# Designing a minibinder against a DUF3060 protein

The target is a DUF3060 domain-containing protein from Sphingomonadales, and the sequence used here may be just one domain of it. The site is a face of neighboring strands and adjoining loops, where glycine, alanine and threonine lie among charged side chains.

Target sequence: MRLIRRVTVMAVAAVGLASLSAYAQDSFQGAGQNSQLDCAGKSAEIVGADNDLVITGACQRLEIQGASNRIRVDMAKNGIIEVTGASNTIHWTTPDGSRPRLRVTGAANRISGKAR

The binder has 94 residues and meets this face mainly with helices 1 and 4.

Starting binder: DNVVDKEQLLKFQRRLAQILKEIAEEIGDKELKELAKKFEELAKKEDLSEEAVEVTKKIIERLRKVSEDKDVKSFIKLLEAFIEILKMYIEQNQ

Computed backbone of the complex, before any changes:
């Protein structure tokens, strides 16, 4: 049963009009998934638990509502990471190693990073 | 700092209400559907009180009884995180 594996906006990229949806924020909702997402220089929203995600595309904003996720994310310079949840591990990279702005609500979240 | 951001917590509550509604429909359990409806009502009212804690605990208990699905077990972790943050919020505003 794939109850939490709902609607990934990035999966809509299957059609020519998918180029228009490239301006929409990407969103991912999943449980226990190994996936790769592309911010396309914009934003990603992650909802779920026990996911292992690689997020590319120099994200300006990453929002996580989750538990026990492991996330590797390519962030734009001066980007923002927002986390609501518990026990998420987020490893960010930026072009120069500069730290994204952080808004974190919850417990036992670990956020660290380095230069690309 | 352990300051709970109310806006982040309310957004989490609304997202959990959406997911729980879907889970309840797919499982088909009557009690779980009633609990999901109550959780949705609390989210709409932006209710972050002990009632929200208690309803969430009942949902976790029911989910464990009616499902052994691995994805449902993962969703329970989200609900447990919500309870943890909600308790922090309640303590913050006493």
């Amino acid at each position: 049963m794939r109850l939490i594996r709902r609607v990934t906006v990035m999966a809509v990229a299957a059609v020519g009009l998918a180029s228009l949806s490239a301006y929409a924020q990407d969103s991912f909702q999943g449980a226990g998934q190994n996936s790769q997402l592309d911010c396309a220089g914009k934003s990603a929203e992650i909802v779920g638990a026990d996911n292992d995600l690689v997020i590319t595309g120099a994200c300006q904003r990453l929002e996580i509502q989750g538990a026990s996720n492991r996330i590797r994310v390519d962030m734009a310079k001066n980007g923002i990471i927002e986390v609501t949840g518990a026990s998420n591990t987020i490893h960010w990279t930026t072009p120069d190693g500069s730290r994204p702005r952080l808004r974190v609500t919850g417990a036992a979240n670990r956020i660290s990073g380095k230069a690309r | 700092d352990n300051v709970v951001d109310k806006e982040q917590l309310l957004k989490f509550q609304r997202r959990l209400a959406q997911i729980l509604k879907e889970i309840a429909e797919e499982i088909g359990d009557k009690e779980l559907k009633e609990l999901a409806k109550k959780f949705e009502e609390l989210a709409k009212k932006e209710d972050l009180s002990e009632e929200a804690v208690e309803v969430t605990k009942k949902i976790i208990e029911r989910l464990r009884k009616v499902s052994e699905d691995k994805d449902v077990k993962s969703f329970i972790k989200l609900l447990e995180a919500f309870i943890e943050i909600l308790k922090m919020y309640i303590e913050q505003n006493q």

All structures and outcomes here are computed, and no affinity has been measured. Each variant is built from and compared with the reference, the best design so far.

## The start of helix 4 and the face of helix 1

Variant 1 is Asp69→Gly + Asp71→Glu. The binder's Asp69, in a loop, packs against the target's Met1 and hydrogen-bonds to its backbone, while Asp71, in helix 4, rests on the target's Ala31. Predicted binding is stronger, and this becomes the reference. Gly69 makes no lasting contact, Glu71 stays on Ala31, and the binder's Ser74 now touches Ala31 too. A more flexible loop or a longer side chain may seat the helix better, but the two effects cannot be separated.

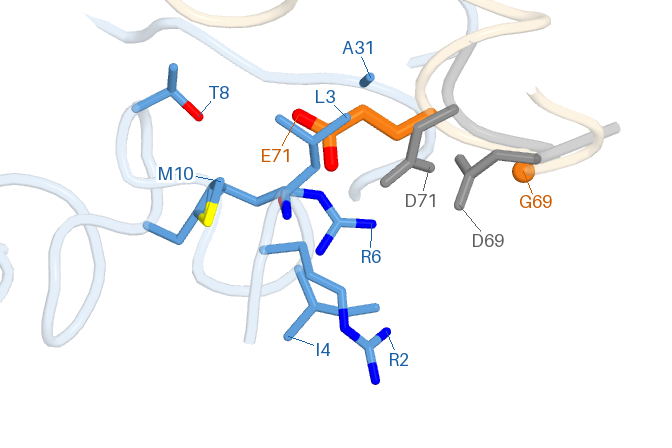
Asp69→Gly + Asp71→Glu near the target's Leu3, Ile4 and Ala31, with old side chains gray, new ones orange and target residues blue. Only one of the repeated predictions is pictured each time, with dashes for its possible hydrogen bonds; a bond that most other predictions lack is treated as absent in the text.

Variant 2, Val4→Tyr + Glu71→Asp, alters an N-terminal loop residue that packs on the target's Thr105 and shortens the side chain on Ala31. Predicted binding is much weaker. The binder shifts: Tyr4 only grazes the target's Val104 and Thr105, Asp71 loses Ala31, and the binder's Leu78 leaves the target's Ala67. The bulky ring, the shorter acid or both may unsettle the fit.

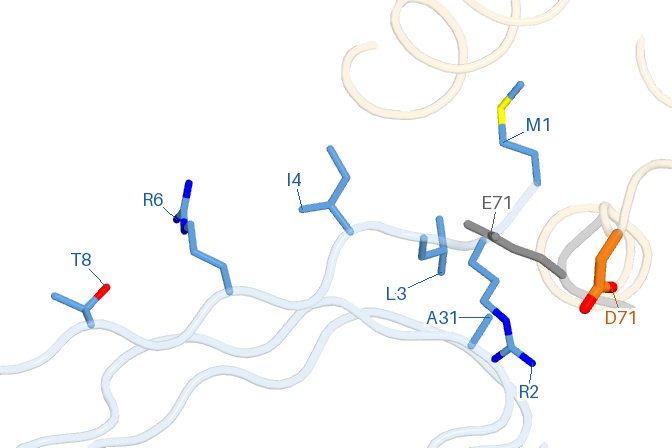
Glu71→Asp with the target's Leu3, Ile4, Arg6 and Ala31.

Variant 3 makes Lys11→Arg + Arg15→Tyr in helix 1. Lys11 forms a salt bridge with the target's Glu63, and Arg15 forms one with Glu45 while lying against Val47. The pair gives much weaker predicted binding. Arg11 bridges to Glu63 and Glu82, and Tyr15 hydrogen-bonds to Glu45 and packs on Val47 and Gln65. These contacts look reasonable, but a neutral ring may be a poor substitute for a positive charge beside Glu45.

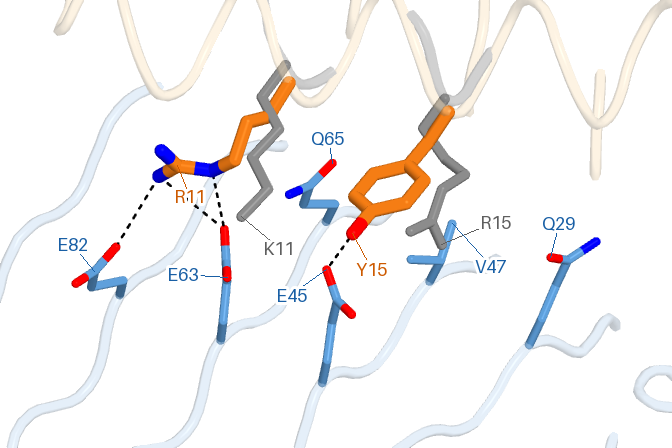
Lys11→Arg + Arg15→Tyr with the target's Glu45, Val47, Glu63 and Glu82.

Variant 4, Arg15→Phe + Ser74→Glu, replaces the same arginine and a helix 4 serine that touches the target's Ala31 and hydrogen-bonds to Asp50. Predicted binding falls sharply. The binder has no reliable modelled placement, so its contacts cannot be read. Plausibly, Phe15 leaves Glu45 without a partner and Glu74 repels Asp50.

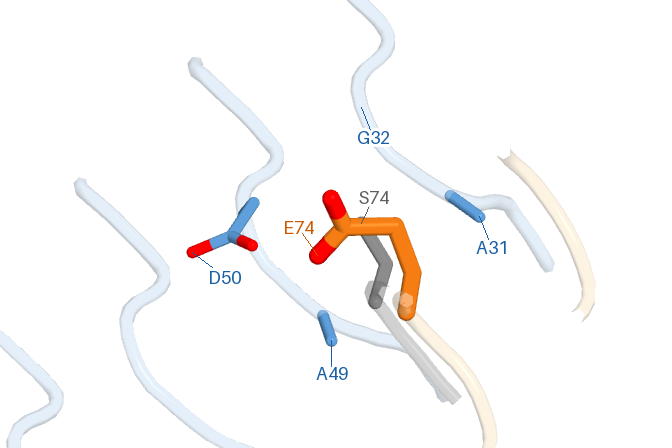
Ser74→Glu with the target's Ala31, Ala49 and Asp50.

## Around the target's Ala31 and Asp50

Variant 5 is Glu26→Leu + Glu71→Met. Glu26, in helix 1, has no persistent target contact in the reference, and Glu71 lies on Ala31. Here predicted binding is weaker. Leu26 finds no partner and Met71 keeps Ala31, so the contacts do not explain the loss.

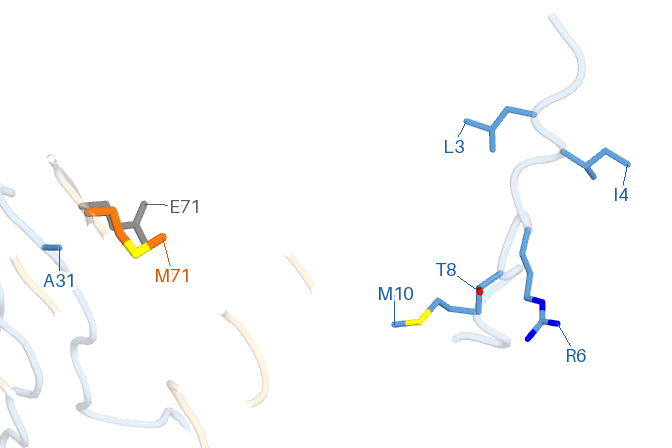
Glu71→Met with the target's Ile4, Arg6, Met10 and Ala31.

Variant 6 combines Ile23→Thr + Lys77→Pro. Ile23, in helix 1, has no regular contact with the target, whereas Lys77, in helix 4, packs against Asp50 and forms a salt bridge with it. The result is weaker predicted binding. Thr23 remains out of contact, and Pro77 touches the target's Ala49 as the binder moves. The binder's Phe75 gains the target's Gly30, but Ser74 loses its bond to Asp50 and Leu78 loses Ala67. Proline removes the charge and lacks the backbone NH that a helix uses, so it is the likelier cause.

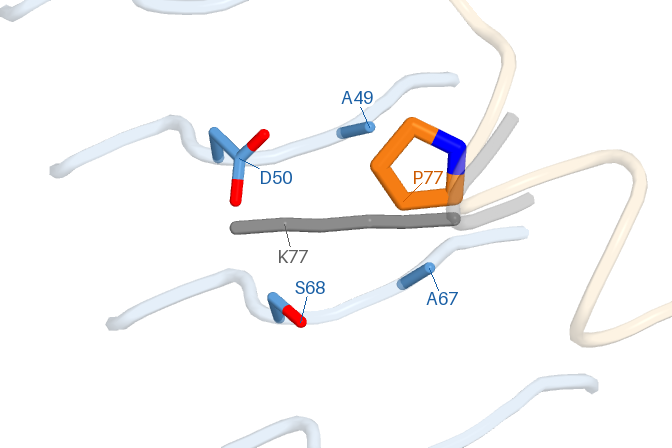
Lys77→Pro with the target's Ala49, Asp50, Ala67 and Ser68.

Variant 7, Ser74→Ala, removes only the hydroxyl that bonds to Asp50, from a residue that also touches Ala31. Predicted binding is essentially unchanged, and the reference keeps serine. Ala74 still packs on Ala31. The hydrogen bond therefore seems dispensable, perhaps because water can replace it or alanine's preference for helices compensates.

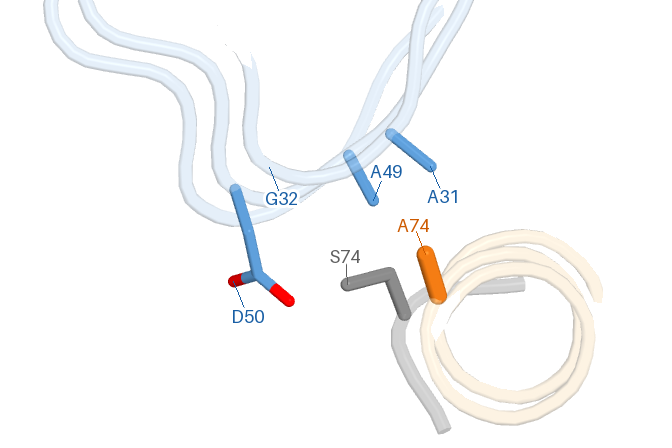
Ser74→Ala with the target's Ala31, Gly32 and Asp50.

## Helix 1 across the strands

Variant 8 shortens side chains in both contacting helices with Gln8→Asn + Glu84→Asp. Gln8 packs on the target's Arg103 and Thr105 and hydrogen-bonds to Thr105, and Glu84 rests on Ala107. Predicted binding is far weaker. Asn8 merely brushes the target's Gln65, Glu82 and Thr84, and Asp84 loses its contact. The binder's Lys11 gains a bridge to Glu45, but the backbone hydrogen bond between its Asp5 and Thr105 disappears, as does Leu78's contact with Ala67. Both replacements probably lack the necessary reach.

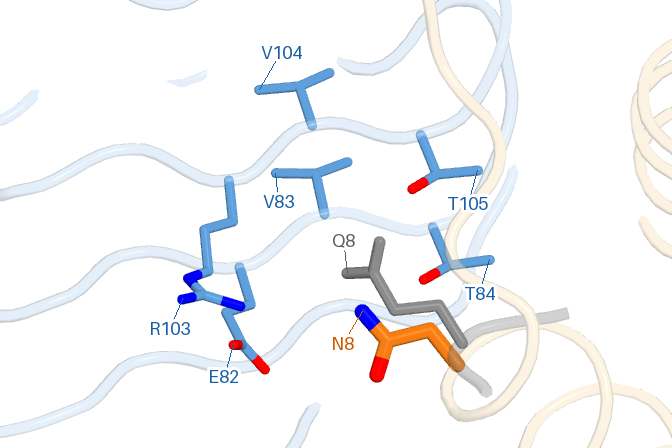
Gln8→Asn with the target's Glu82, Thr84, Arg103 and Thr105.

Variant 9, Gln8→Asp + Lys11→Arg, again replaces the glutamine on Arg103 and Thr105, along with the lysine paired with Glu63. Predicted binding weakens. Asp8 forms a salt bridge with Arg103 and Arg11 retains the one with Glu63, but position 8 loses its packing and Asp5 loses its backbone bond to Thr105. An added charge pair apparently cannot make up for the lost fit.

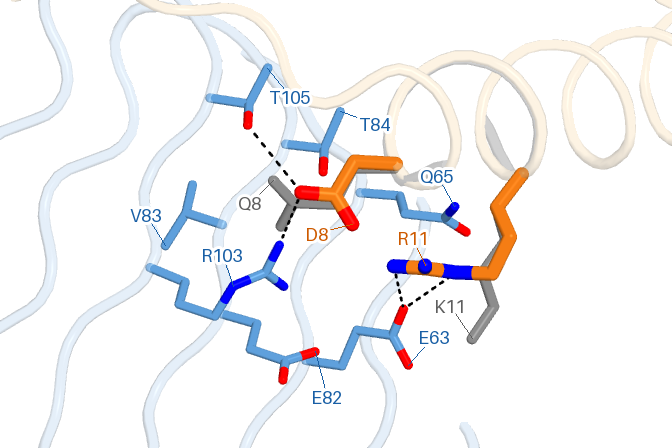
Gln8→Asp + Lys11→Arg with the target's Glu63, Glu82, Arg103 and Thr105.

Variant 10 is Arg15→Phe + Glu71→Asn, replacing the residues that meet Glu45 and Val47 on one side and Ala31 on the other. Once more, predicted binding is much weaker. As in variant 4, the binder cannot be placed with confidence. The shared Phe15 is the natural suspect, although it is never tested alone.

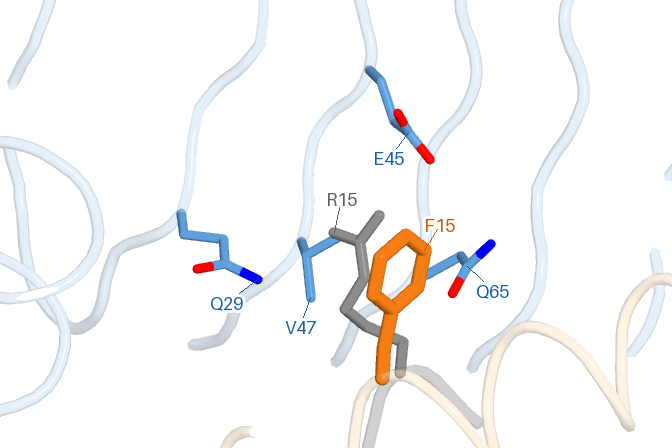
Arg15→Phe with the target's Gln29, Glu45, Val47 and Gln65.

Variant 11, Val4→Glu + Arg15→Glu, puts acids in place of the valine on Thr105 and the arginine paired with Glu45. A large drop in predicted binding follows. Glu15 still touches Val47 but faces the like charge of Glu45, which now pairs with the binder's Lys11. Glu4 takes over the Arg103 salt bridge from Asp5, whose backbone bond to Thr105 gives way to another hydrogen bond. Repulsion at position 15 probably contributes, alongside this rearrangement of the loop.

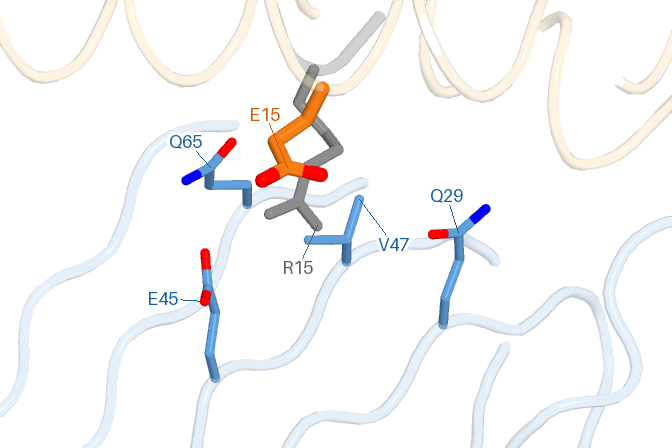
Arg15→Glu with the target's Gln29, Glu45 and Val47.

Variant 12 makes the single change Gln8→Met, at the residue that packs on Arg103 and hydrogen-bonds to Thr105. Predicted binding is stronger, and Met8 is carried into the new reference. Methionine gives up the hydrogen bond, keeps packing on both residues and extends to the target's Glu82 and Val83. Even charged side chains have nonpolar stems, and a long, flexible, nonpolar residue likely covers them well. This also fits the poorer predictions with the shorter Asn8 and Asp8.

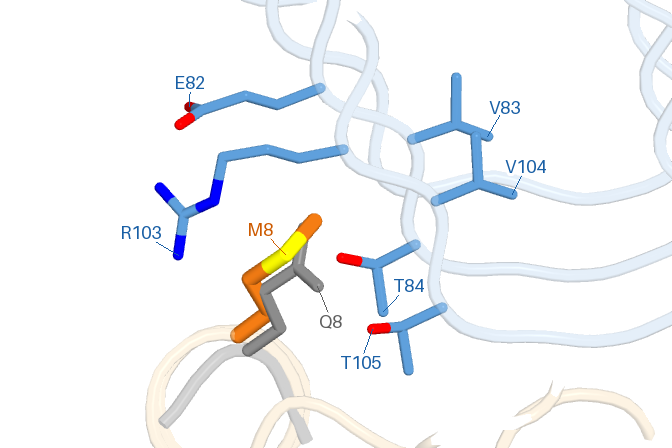
Gln8→Met with the target's Glu82, Val83, Arg103 and Thr105.

## The flat patch under helix 4 and the interface rim

Variant 13 is Ile19→Leu + Leu78→Asn. Ile19, in helix 1, touches the target's Gln29, and Leu78, in helix 4, covers Gly48, Ala49, Gly66 and Ala67. This pair weakens predicted binding. Leu19 keeps Gln29, while Asn78 packs only on Gly48 and hydrogen-bonds to the backbone of Ala67. The binder's Lys11 gains Glu45 and its Phe12 gains Gly66, without offsetting the loss. A patch of glycines and alanines probably favors nonpolar cover over a small amide.

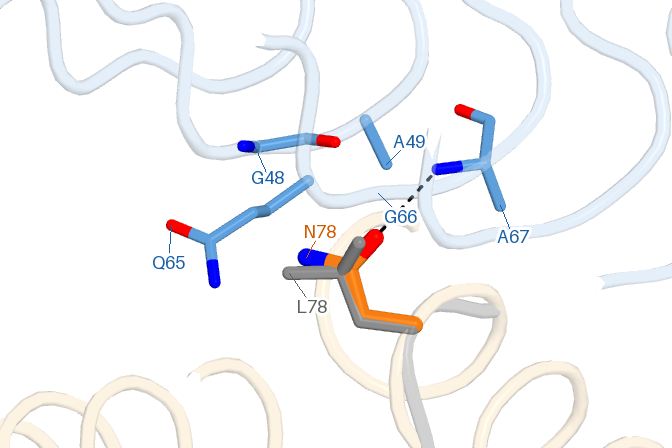
Leu78→Asn with the target's Gly48, Ala49, Gly66 and Ala67.

Variant 14, Val4→Ala + Glu71→Tyr, shrinks the residue on Thr105 and enlarges the one on Ala31. Predicted binding comes out weaker. Ala4 hardly reaches Thr105, Tyr71 stays on Ala31, and the binder's Glu7 gains a salt bridge with Arg103. Reduced packing at position 4 could be responsible, though the tyrosine may contribute.

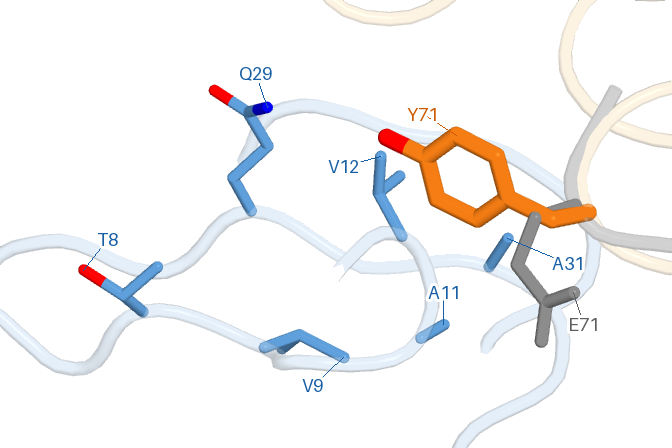
Glu71→Tyr with the target's Thr8, Val9, Gln29 and Ala31.

Variant 15 is Val3→Ala + Gln18→Glu. Val3, in the N-terminal loop, only skims Val104 and Thr105, and Gln18, in helix 1, makes no sustained contact. Predicted binding stays about level, so neither change is kept. Neither new residue engages the target, and a backbone hydrogen bond between the binder's Lys11 and the target's Gln65 is lost at little apparent cost. Both positions seem peripheral.

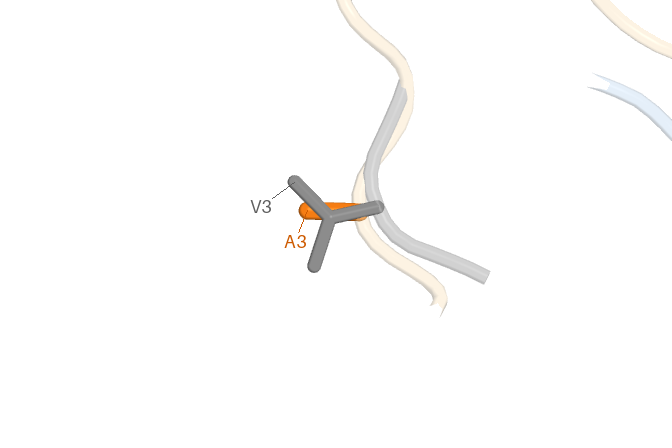
Val3→Ala, with no target residue close enough to be drawn.

Variant 16 makes Leu78→Met + Phe82→Leu in helix 4. Leu78 covers the glycine and alanine patch, while Phe82 has no consistent target contact. Predicted binding strengthens, and both changes enter the reference. Met78 packs on Gly48, Ala49 and Gly66 but not Ala67, Leu82 remains out of contact, and the binder's Ile85 loses the target's Thr84. The contacts alone do not explain the gain. Methionine may conform better to the flat surface, or Leu82 may adjust the binder's internal packing.

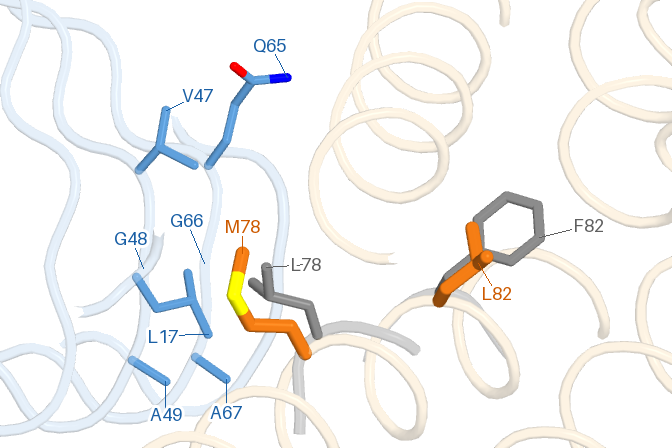
Leu78→Met + Phe82→Leu with the target's Gly48, Ala49, Gly66 and Ala67.

Variant 17, Met88→Gln, makes a helix 4 residue resting on the target's Gly106 more polar. There is little difference in predicted binding, and methionine stays. Gln88 lightly touches Gly106 and Ala107, while the binder's Met8 loses Thr105 and its Glu84 loses Ala107. This edge seems to tolerate looser packing.

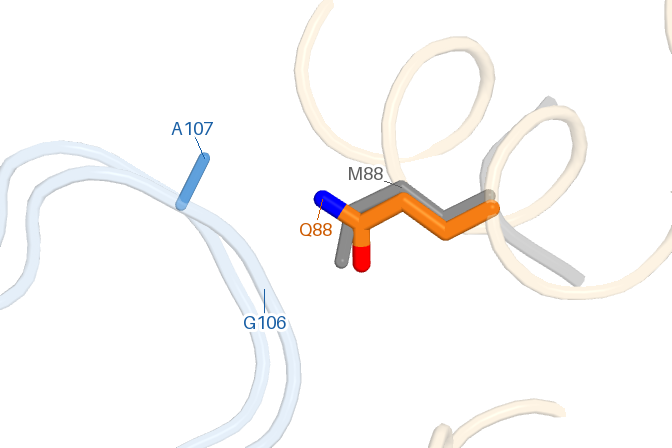
Met88→Gln with the target's Gly106 and Ala107.

## What the target favors

The best design is variant 16, which carries Gln8→Met + Asp69→Gly + Asp71→Glu + Leu78→Met + Phe82→Leu. Its modelled interface is confident, and its predicted binding is much stronger than that of the starting binder.

Final binder: DNVVDKEMLLKFQRRLAQILKEIAEEIGDKELKELAKKFEELAKKEDLSEEAVEVTKKIIERLRKVSEGKEVKSFIKMLEALIEILKMYIEQNQ

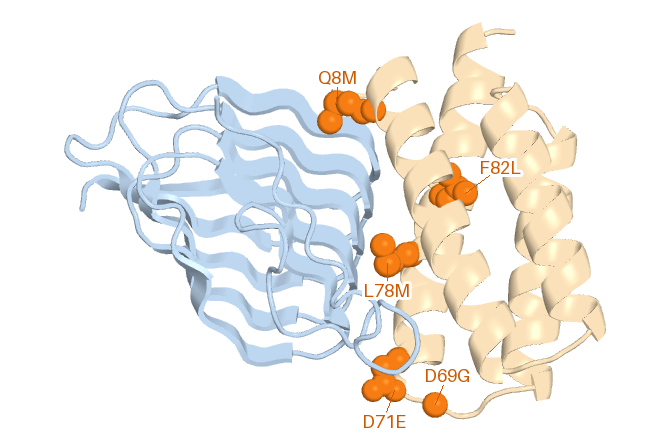
The whole final complex, with the target pale blue, the binder pale orange and side chains that differ from the start as orange spheres.

The predictions favor nonpolar side chains spread across the strands, with complementary charges around them. The clearest single gain is binder Met8, reaching the target's Glu82, Val83, Arg103 and Thr105. Binder position 78 appears to need nonpolar cover for Gly48, Ala49 and Gly66, with methionine favored in the company of Leu82. The binder's Val4, Phe12, Ala81 and Ile85 extend the packing over the target's Thr84 to Ala86, Thr105 and Gly106, although only Val4 is varied.

Among the charges, the predictions most consistently favor binder Arg15 opposite Glu45, since every variant replacing it fares much worse, albeit always with a second change. The best design also pairs its Lys11 with Glu63, Lys77 with Asp50 and Asp5 with Arg103, and keeps Glu71 on Ala31 beside a Gly69 loop. Binder positions 3, 18 and 88 tolerate the changes tried, and position 74 accepts serine or alanine.

Mostly on the evidence of paired changes, the predictions argue against short polar residues at binder positions 8 and 78, aromatic or acidic residues at 15, an acid facing Asp50, and proline within helix 4. A new salt bridge or hydrogen bond is not expected to strengthen binding here if it comes at the cost of close packing.